Biochemist: What is the target, and where does the binder sit on it?

Structural biologist: It is a WXG100 family type VII secretion target from Umezawaea, possibly one domain of the protein. The site runs along its helices, a long hydrophobic strip edged with polar and charged residues.

Biochemist: The target sequence is: MAPTYAFNFQIADSVRDTMASCTRAVLDQLDDLDTMATSSMAGWDGAAREAYAVHKANWDSAAARMPEALGRVEAALHEISGGYLKVEHYAHGMWL

The starting design, an 86-residue minibinder, is: DKEILKKMEKKAKNIEKLHKINEKLADEFIKILEKAAKNSDDDEAKKKINEAIDNLKKLVEYGKIPLEDVKGFVKEAKEEEEKEEE

The predicted pose of the binder on its target:
Amino acid sequence: MAPTYAFNFQIADSVRDTMASCTRAVLDQLDDLDTMATSSMAGWDGAAREAYAVHKANWDSAAARMPEALGRVEAALHEISGGYLKVEHYAHGMWL
Amino acid sequence: DKEILKKMEKKAKNIEKLHKINEKLADEFIKILEKAAKNSDDDEAKKKINEAIDNLKKLVEYGKIPLEDVKGFVKEAKEEEEKEEE
């Protein structure tokens, strides 16, 4: 029926879709955390607020790179698959 | 307040669980890709498969940084709230 590579791509595509959902969920959790932290910091001293700003800068930078890395996985595999696009799940604007 | 701290701890735990899921999925994905690369006679396909493997590894590494910083922040937030109770 389907060649081994076609079957493997179907399984890989399902794993990729799940990873995209998990990656989006991480970003959502970080957004919620930022909202809660901002609410809590009204009573904190300046050193504590500055420490938060460092943590936020670090996790924002790293988190933004996660969907980019996954998009590069999709692009690389698309070139192997003989041309049809699953890019709409990772297209600019659908996830951002 | 204490309710907000509990919610922040829950977010940190959720992020940790999601990272572990992504790490396991990346391992599974890499194994599939390694088999495909070994079975291929096409050097260009092997290069693209290895590129995908490299980016899956990068995704896992990027996911570790939010986890470490979130855990540290929640600990610091607890310490700040304990100071305010005095």
């Amino acid at each position: 029926m389907a060649p081994t590579y076609a079957f493997n791509f179907q399984i890989a595509d399902s794993v990729r879709d799940t990873m995209a959902s998990c990656t989006r969920a991480v970003l959502d959790q970080l957004d919620d955390l930022d909202t809660m932290a901002t609410s809590s910091m009204a009573g904190w001293d300046g050193a504590a607020r500055e420490a938060y700003a460092v943590h936020k800068a670090n996790w924002d930078s790293a988190a933004a790179r996660m969907p980019e890395a996954l998009g590069r996985v999709e692009a690389a595999l698309h070139e192997i698959s003989g041309g049809y696009l699953k890019v709409e799940h990772y297209a600019h604007g659908m996830w951002l | 307040d204490k309710e907000i701290l509990k919610k922040m701890e829950k977010k940190a735990k959720n992020i940790e669980k999601l990272h572990k899921i992504n790490e396991k999925l990346a391992d599974e994905f890499i194994k599939i890709l390694e088999k495909a690369a070994k079975n291929s006679d096409d050097d260009e396909a092997k290069k693209k498969i290895n590129e995908a493997i490299d980016n899956l590894k990068k995704l896992v590494e990027y996911g570790k940084i939010p986890l470490e910083d979130v855990k540290g922040f929640v600990k610091e937030a607890k310490e700040e709230e304990e100071k305010e109770e005095e």

Structural biologist: That design lays two helices along the strip. Every structure and binding outcome here is a computer prediction rather than a measurement.

Biochemist: With the starting design as our reference, what does mutating the binder to K11F/A52G do?

Structural biologist: It brings a large predicted loss. In the reference, K11 forms a salt bridge with target D32 and lies against M36, while binder A52 meets target V73 and L77. The variant cannot be placed reliably, so its contacts are unknown. Removing the charge pair could hurt, as could a flexible glycine within a helix, but the effects can't be separated.

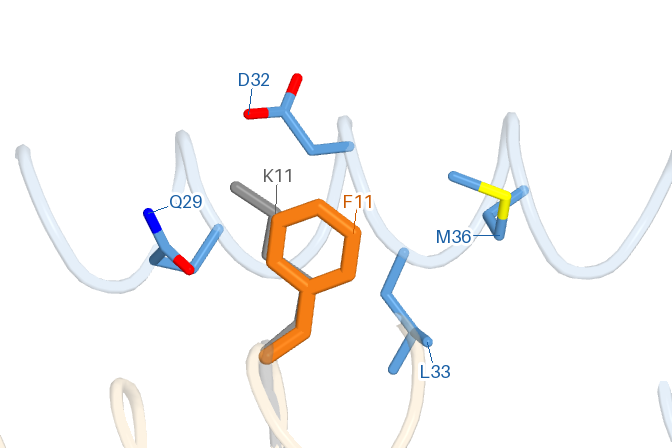
K11F is shown with the old side chain in gray, the new one in orange, and target Q29, D32, L33 and M36 in blue. Only one of the repeated predictions is pictured each time, with dashes for its possible hydrogen bonds; the discussion ignores those that don't recur across predictions.

Biochemist: How does A45Q fare?

Structural biologist: Predicted binding is stronger. Alanine, in the binder's second helix, only grazes target I80, whereas glutamine rests against target Y84. The longer side chain probably spans a gap that a methyl group cannot. Although binder A52 loses contact with target L77, this variant becomes the reference.

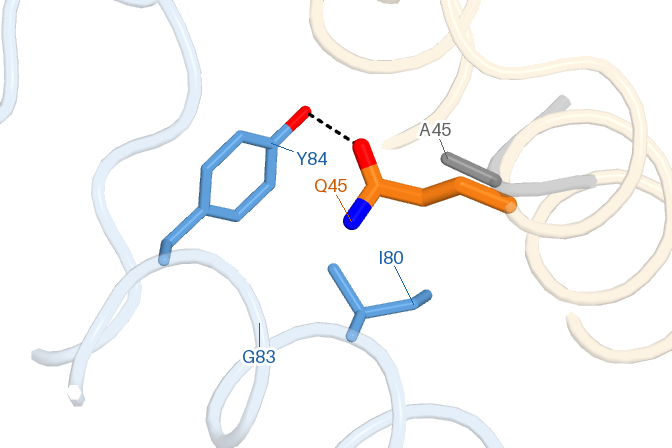
A45Q is shown with target I80, G83 and Y84.

Biochemist: What about I49F/F73L?

Structural biologist: The prediction is essentially unchanged, so neither is kept. F49 retains isoleucine's contact with target I80 and adds F7. Farther along the second helix, L73 gives up target H55 but holds the ring's other neighbors, including W44, Y52 and W59. Both hydrophobic swaps may be tolerated, or their effects may cancel.

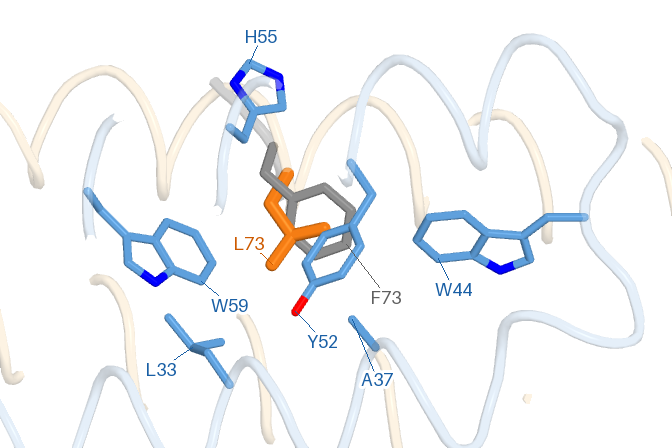
F73L is shown among target L33, A37, W44, Y52, H55 and W59.

Biochemist: And K48R?

Structural biologist: It comes out level in the prediction, and lysine stays. Both side chains lie against target E79 and I80, but arginine lacks lysine's salt bridge to E79 despite its positive charge. Added contacts from binder Q45 to target I80 and binder A52 to target L77 may compensate.

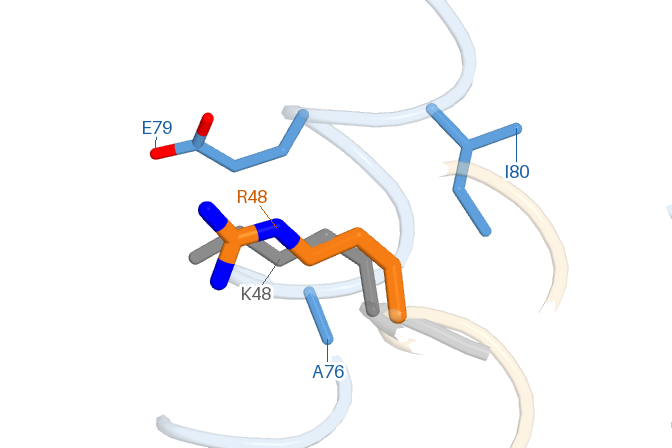
K48R appears beside target A76, E79 and I80.

Biochemist: What happens with V70M?

Structural biologist: The predicted effect is negative. Valine and methionine both touch target L33 and W59 from the second helix. Elsewhere some hydrogen bonds appear, while binder N14 and E80 lose packing against target Q29 and A48, respectively. The contacts offer no clear explanation, though compact valine may simply fit this space more easily.

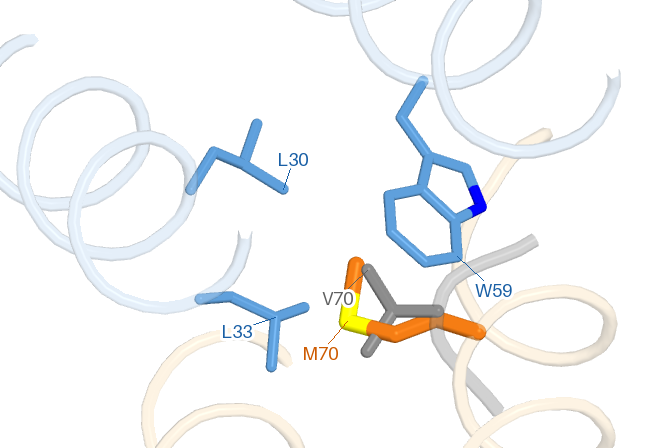
V70M is shown with target L30, L33 and W59.

Biochemist: How does A52L/P66K compare?

Structural biologist: It comes out far behind in the prediction. L52 extends alanine's contact with target V73 to A76, L77 and I80. However, binder P66 sits against target L30, W59 and A62, and lysine there merely brushes W59. Binder K48 also loses its salt bridge, and N14 its hydrogen bond to target Q29. A charge facing a hydrophobic patch is a plausible cause, but the bulkier leucine could also shift the binder.

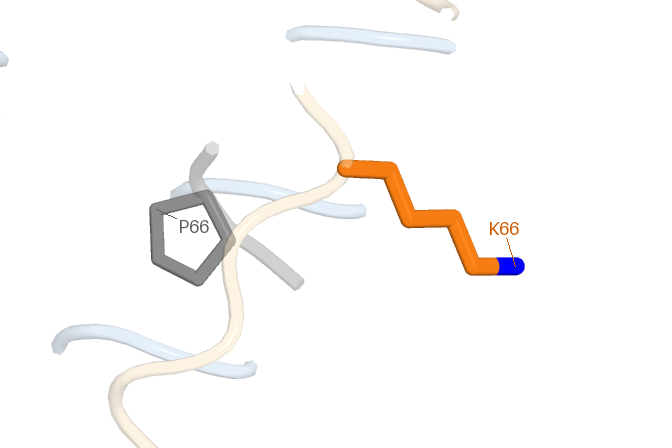
P66K is shown with the old binder laid onto the new pose, with no target residue near enough to draw.

Biochemist: What does D69N/E80H do?

Structural biologist: It gives a predicted gain. N69 preserves aspartate's hydrogen bonds to target H55 and N58 and adds a backbone hydrogen bond to H55. Toward the end of the second helix, E80 lies against target W44 and A48, close to the like charge of D45. Histidine removes that pairing and hydrogen bonds to W44. Shedding negative charge may suit this region, though neither mutation can be credited alone. Both join A45Q in the reference.

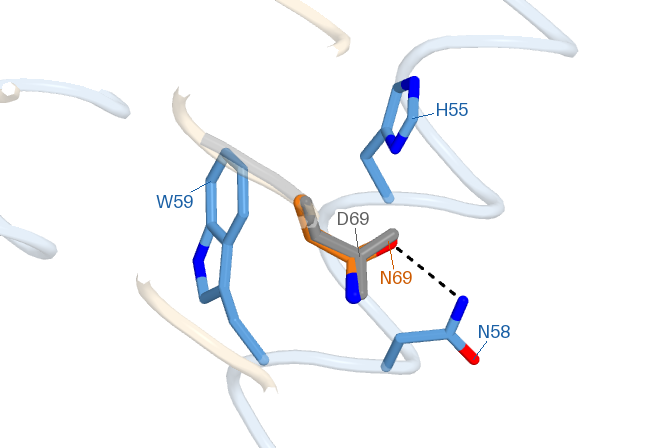
D69N appears with target H55, N58 and W59.

Biochemist: Where does A36K/E76D land?

Structural biologist: Predicted binding is about the same, and the reference stands. Binder A36 touches target Y5 and Y84, with a backbone hydrogen bond to Y84, while lysine meets target F7 instead. Shortening binder E76 to aspartate costs its hydrogen bond to target H55. These contacts don't explain why so little changes overall.

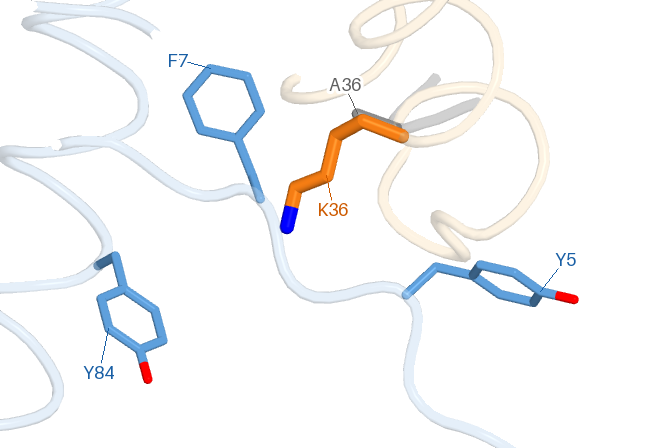
A36K is shown near target Y5, F7 and Y84.

Biochemist: What about N14P/L18P?

Structural biologist: Predicted binding is weaker. P14 still touches target Q29 but loses asparagine's hydrogen bond, and P18 retains leucine's contacts with target C22, A25 and V26. Nearby, binder K11 loses packing against target D32 and M36. Proline cannot donate a backbone hydrogen bond, so these mutations may distort the first helix even while facing the same partners.

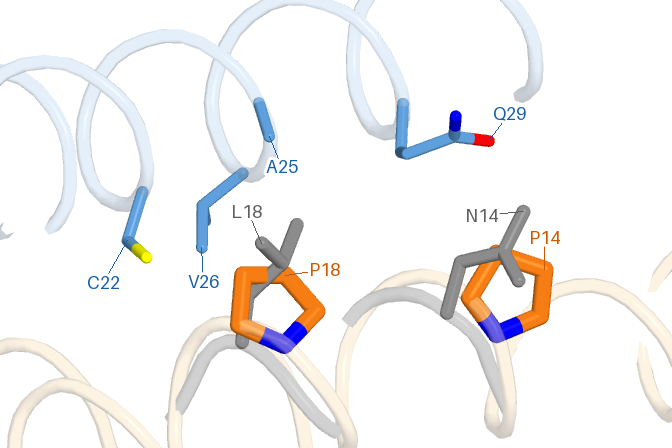
N14P/L18P is shown with target C22, A25, V26 and Q29.

Biochemist: And S40V?

Structural biologist: The predicted effect is neutral, so serine stays. This binder loop residue only skims target Y84, and valine finds no consistent partner. A hydrophobic side chain presumably offers little without a surface to cover.

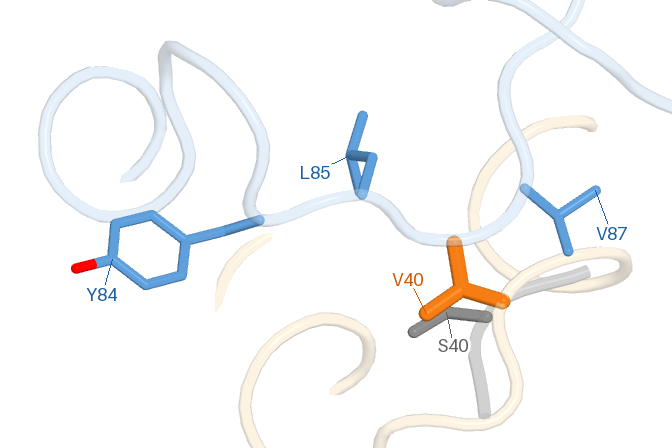
S40V appears with target Y84, L85 and V87.

Biochemist: How does I65H fare?

Structural biologist: That is a predicted loss. Isoleucine lies against target N58 and A62, while histidine retains only A62. One helical turn away, binder N69 loses packing against target H55 and N58. The polar ring may fit poorly here and unsettle its neighbor.

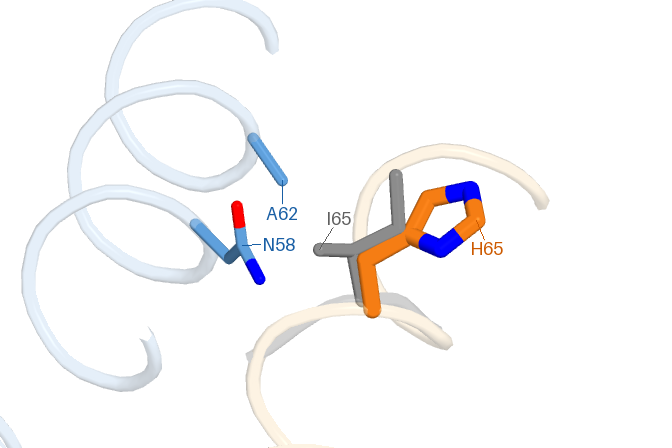
I65H is shown beside target N58 and A62.

Biochemist: What happens with I21V/F29Y?

Structural biologist: It roughly ties with the reference in the prediction and isn't carried forward. In the first helix, the smaller V21 still reaches target C22. Y29 keeps phenylalanine's contacts with target A12, V15, R16, V73 and L77, and adds a hydrogen bond to R16.

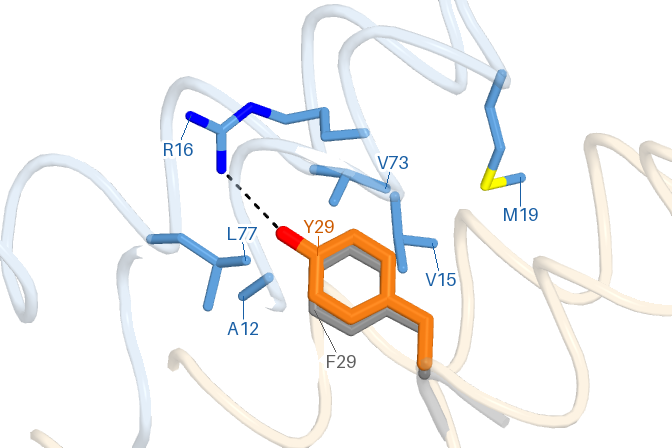
F29Y is shown among target A12, V15, R16, M19, V73 and L77.

Biochemist: And L33R/F73L?

Structural biologist: Predicted binding hardly moves, and the reference stays. Binder L33 rests against target F7, which arginine scarcely reaches. L73 loses target A37, M41 and W44, keeps Y52 and H55, and picks up W59. Other contacts shift in both directions. Since both variants carrying F73L are neutral, an aromatic ring may be dispensable there.

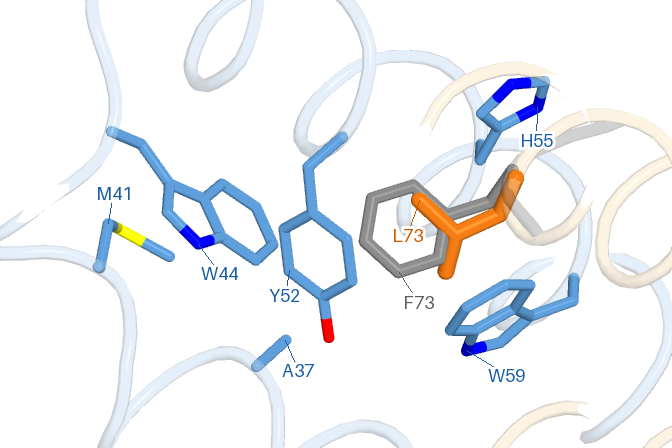
F73L appears with target A37, M41, W44, Y52, H55 and W59.

Biochemist: What does F29Y do alone?

Structural biologist: It makes no appreciable predicted difference and isn't kept. The ring has the same neighbors as before, and the hydrogen bond to target R16 appears again. That bond may only repay the cost of taking the polar groups away from water.

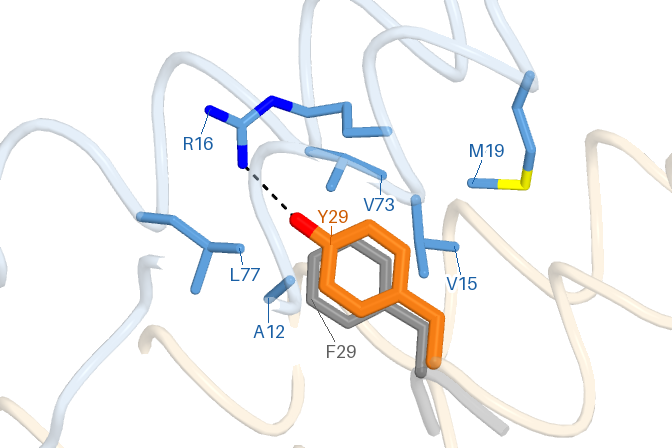
F29Y is shown with target A12, V15, R16, M19, V73 and L77.

Biochemist: How does F29L/P66I compare?

Structural biologist: It comes out ahead in the prediction. L29 keeps target A12, V15 and R16 but no longer reaches V73 or L77, while binder E28 and I32 gain contacts with target V15 and A12, respectively. I66 holds proline's contacts with target L30, W59 and A62 and adds A63. Isoleucine may fill that hydrophobic patch and regularize the second helix, and leucine may let the first helix settle closer. Their shares are unknown, and both enter the reference.

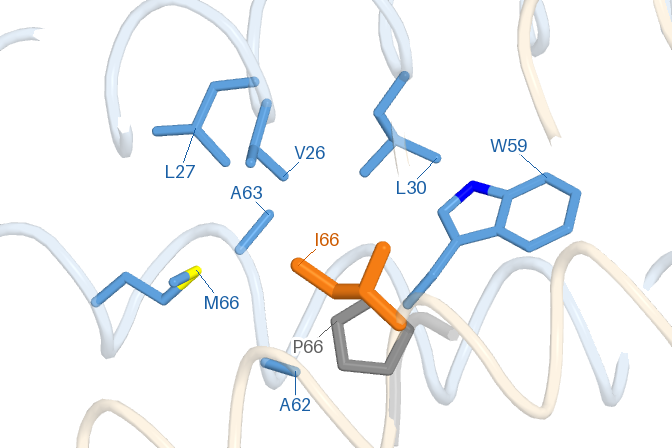
P66I is shown among target V26, L27, L30, W59, A62, A63 and M66.

Biochemist: What about I65L?

Structural biologist: Predicted binding is much the same, so isoleucine stays. Leucine loses the contact with target N58 and only grazes A62. That suggests the loss with I65H has more to do with histidine itself, or its effect on binder N69, than with position 65 leaving target N58.

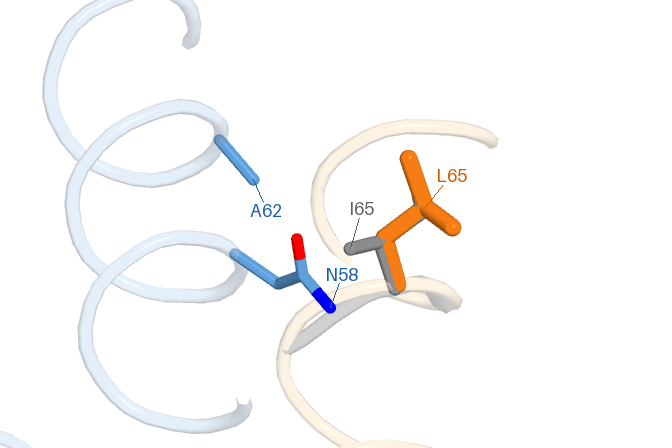
I65L appears beside target N58 and A62.

Biochemist: Which design is best overall?

Structural biologist: The one carrying F29L/A45Q/P66I/D69N/E80H. Its predicted binding is far stronger than the starting design's, and its interface is modelled with confidence.

Its sequence is: DKEILKKMEKKAKNIEKLHKINEKLADELIKILEKAAKNSDDDEQKKKINEAIDNLKKLVEYGKIILENVKGFVKEAKEHEEKEEE

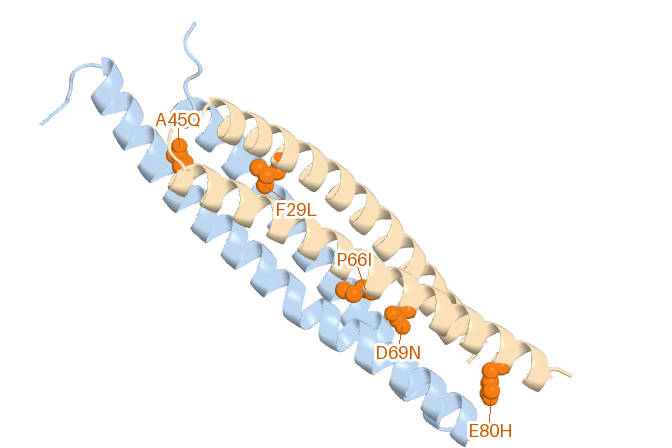
The whole final complex shows the target in pale blue and the binder in pale orange, with side chains that differ from the start as orange spheres.

Biochemist: So what does this target want from a binder?

Structural biologist: The predictions favor a long hydrophobic face on two intact helices. On the first, binder M8, I15, L18, L25 and L29 follow the target from A37 back to A12. On the second, binder I49, L56 and L59 cover target I80, V73 and M66, while binder I66, V70 and F73 gather around target W59. Several of these are never mutated, so their roles rest on modelled contacts alone.

The favored design has aliphatic side chains at binder positions 29 and 66, compact valine at 70, and glutamine at 45 reaching target Y84. Hydrogen-bonding residues without negative charge are favored as a pair at 69 and 80, facing target H55, N58 and W44. Binder K11 and K48 pair with target D32 and E79, although the latter bridge seems dispensable.

The predictions argue against methionine at 70, histidine at 65 and paired prolines at 14 and 18, and most strongly against the combinations K11F/A52G and A52L/P66K. An added hydrogen bond, as with F29Y, need not bring a predicted gain.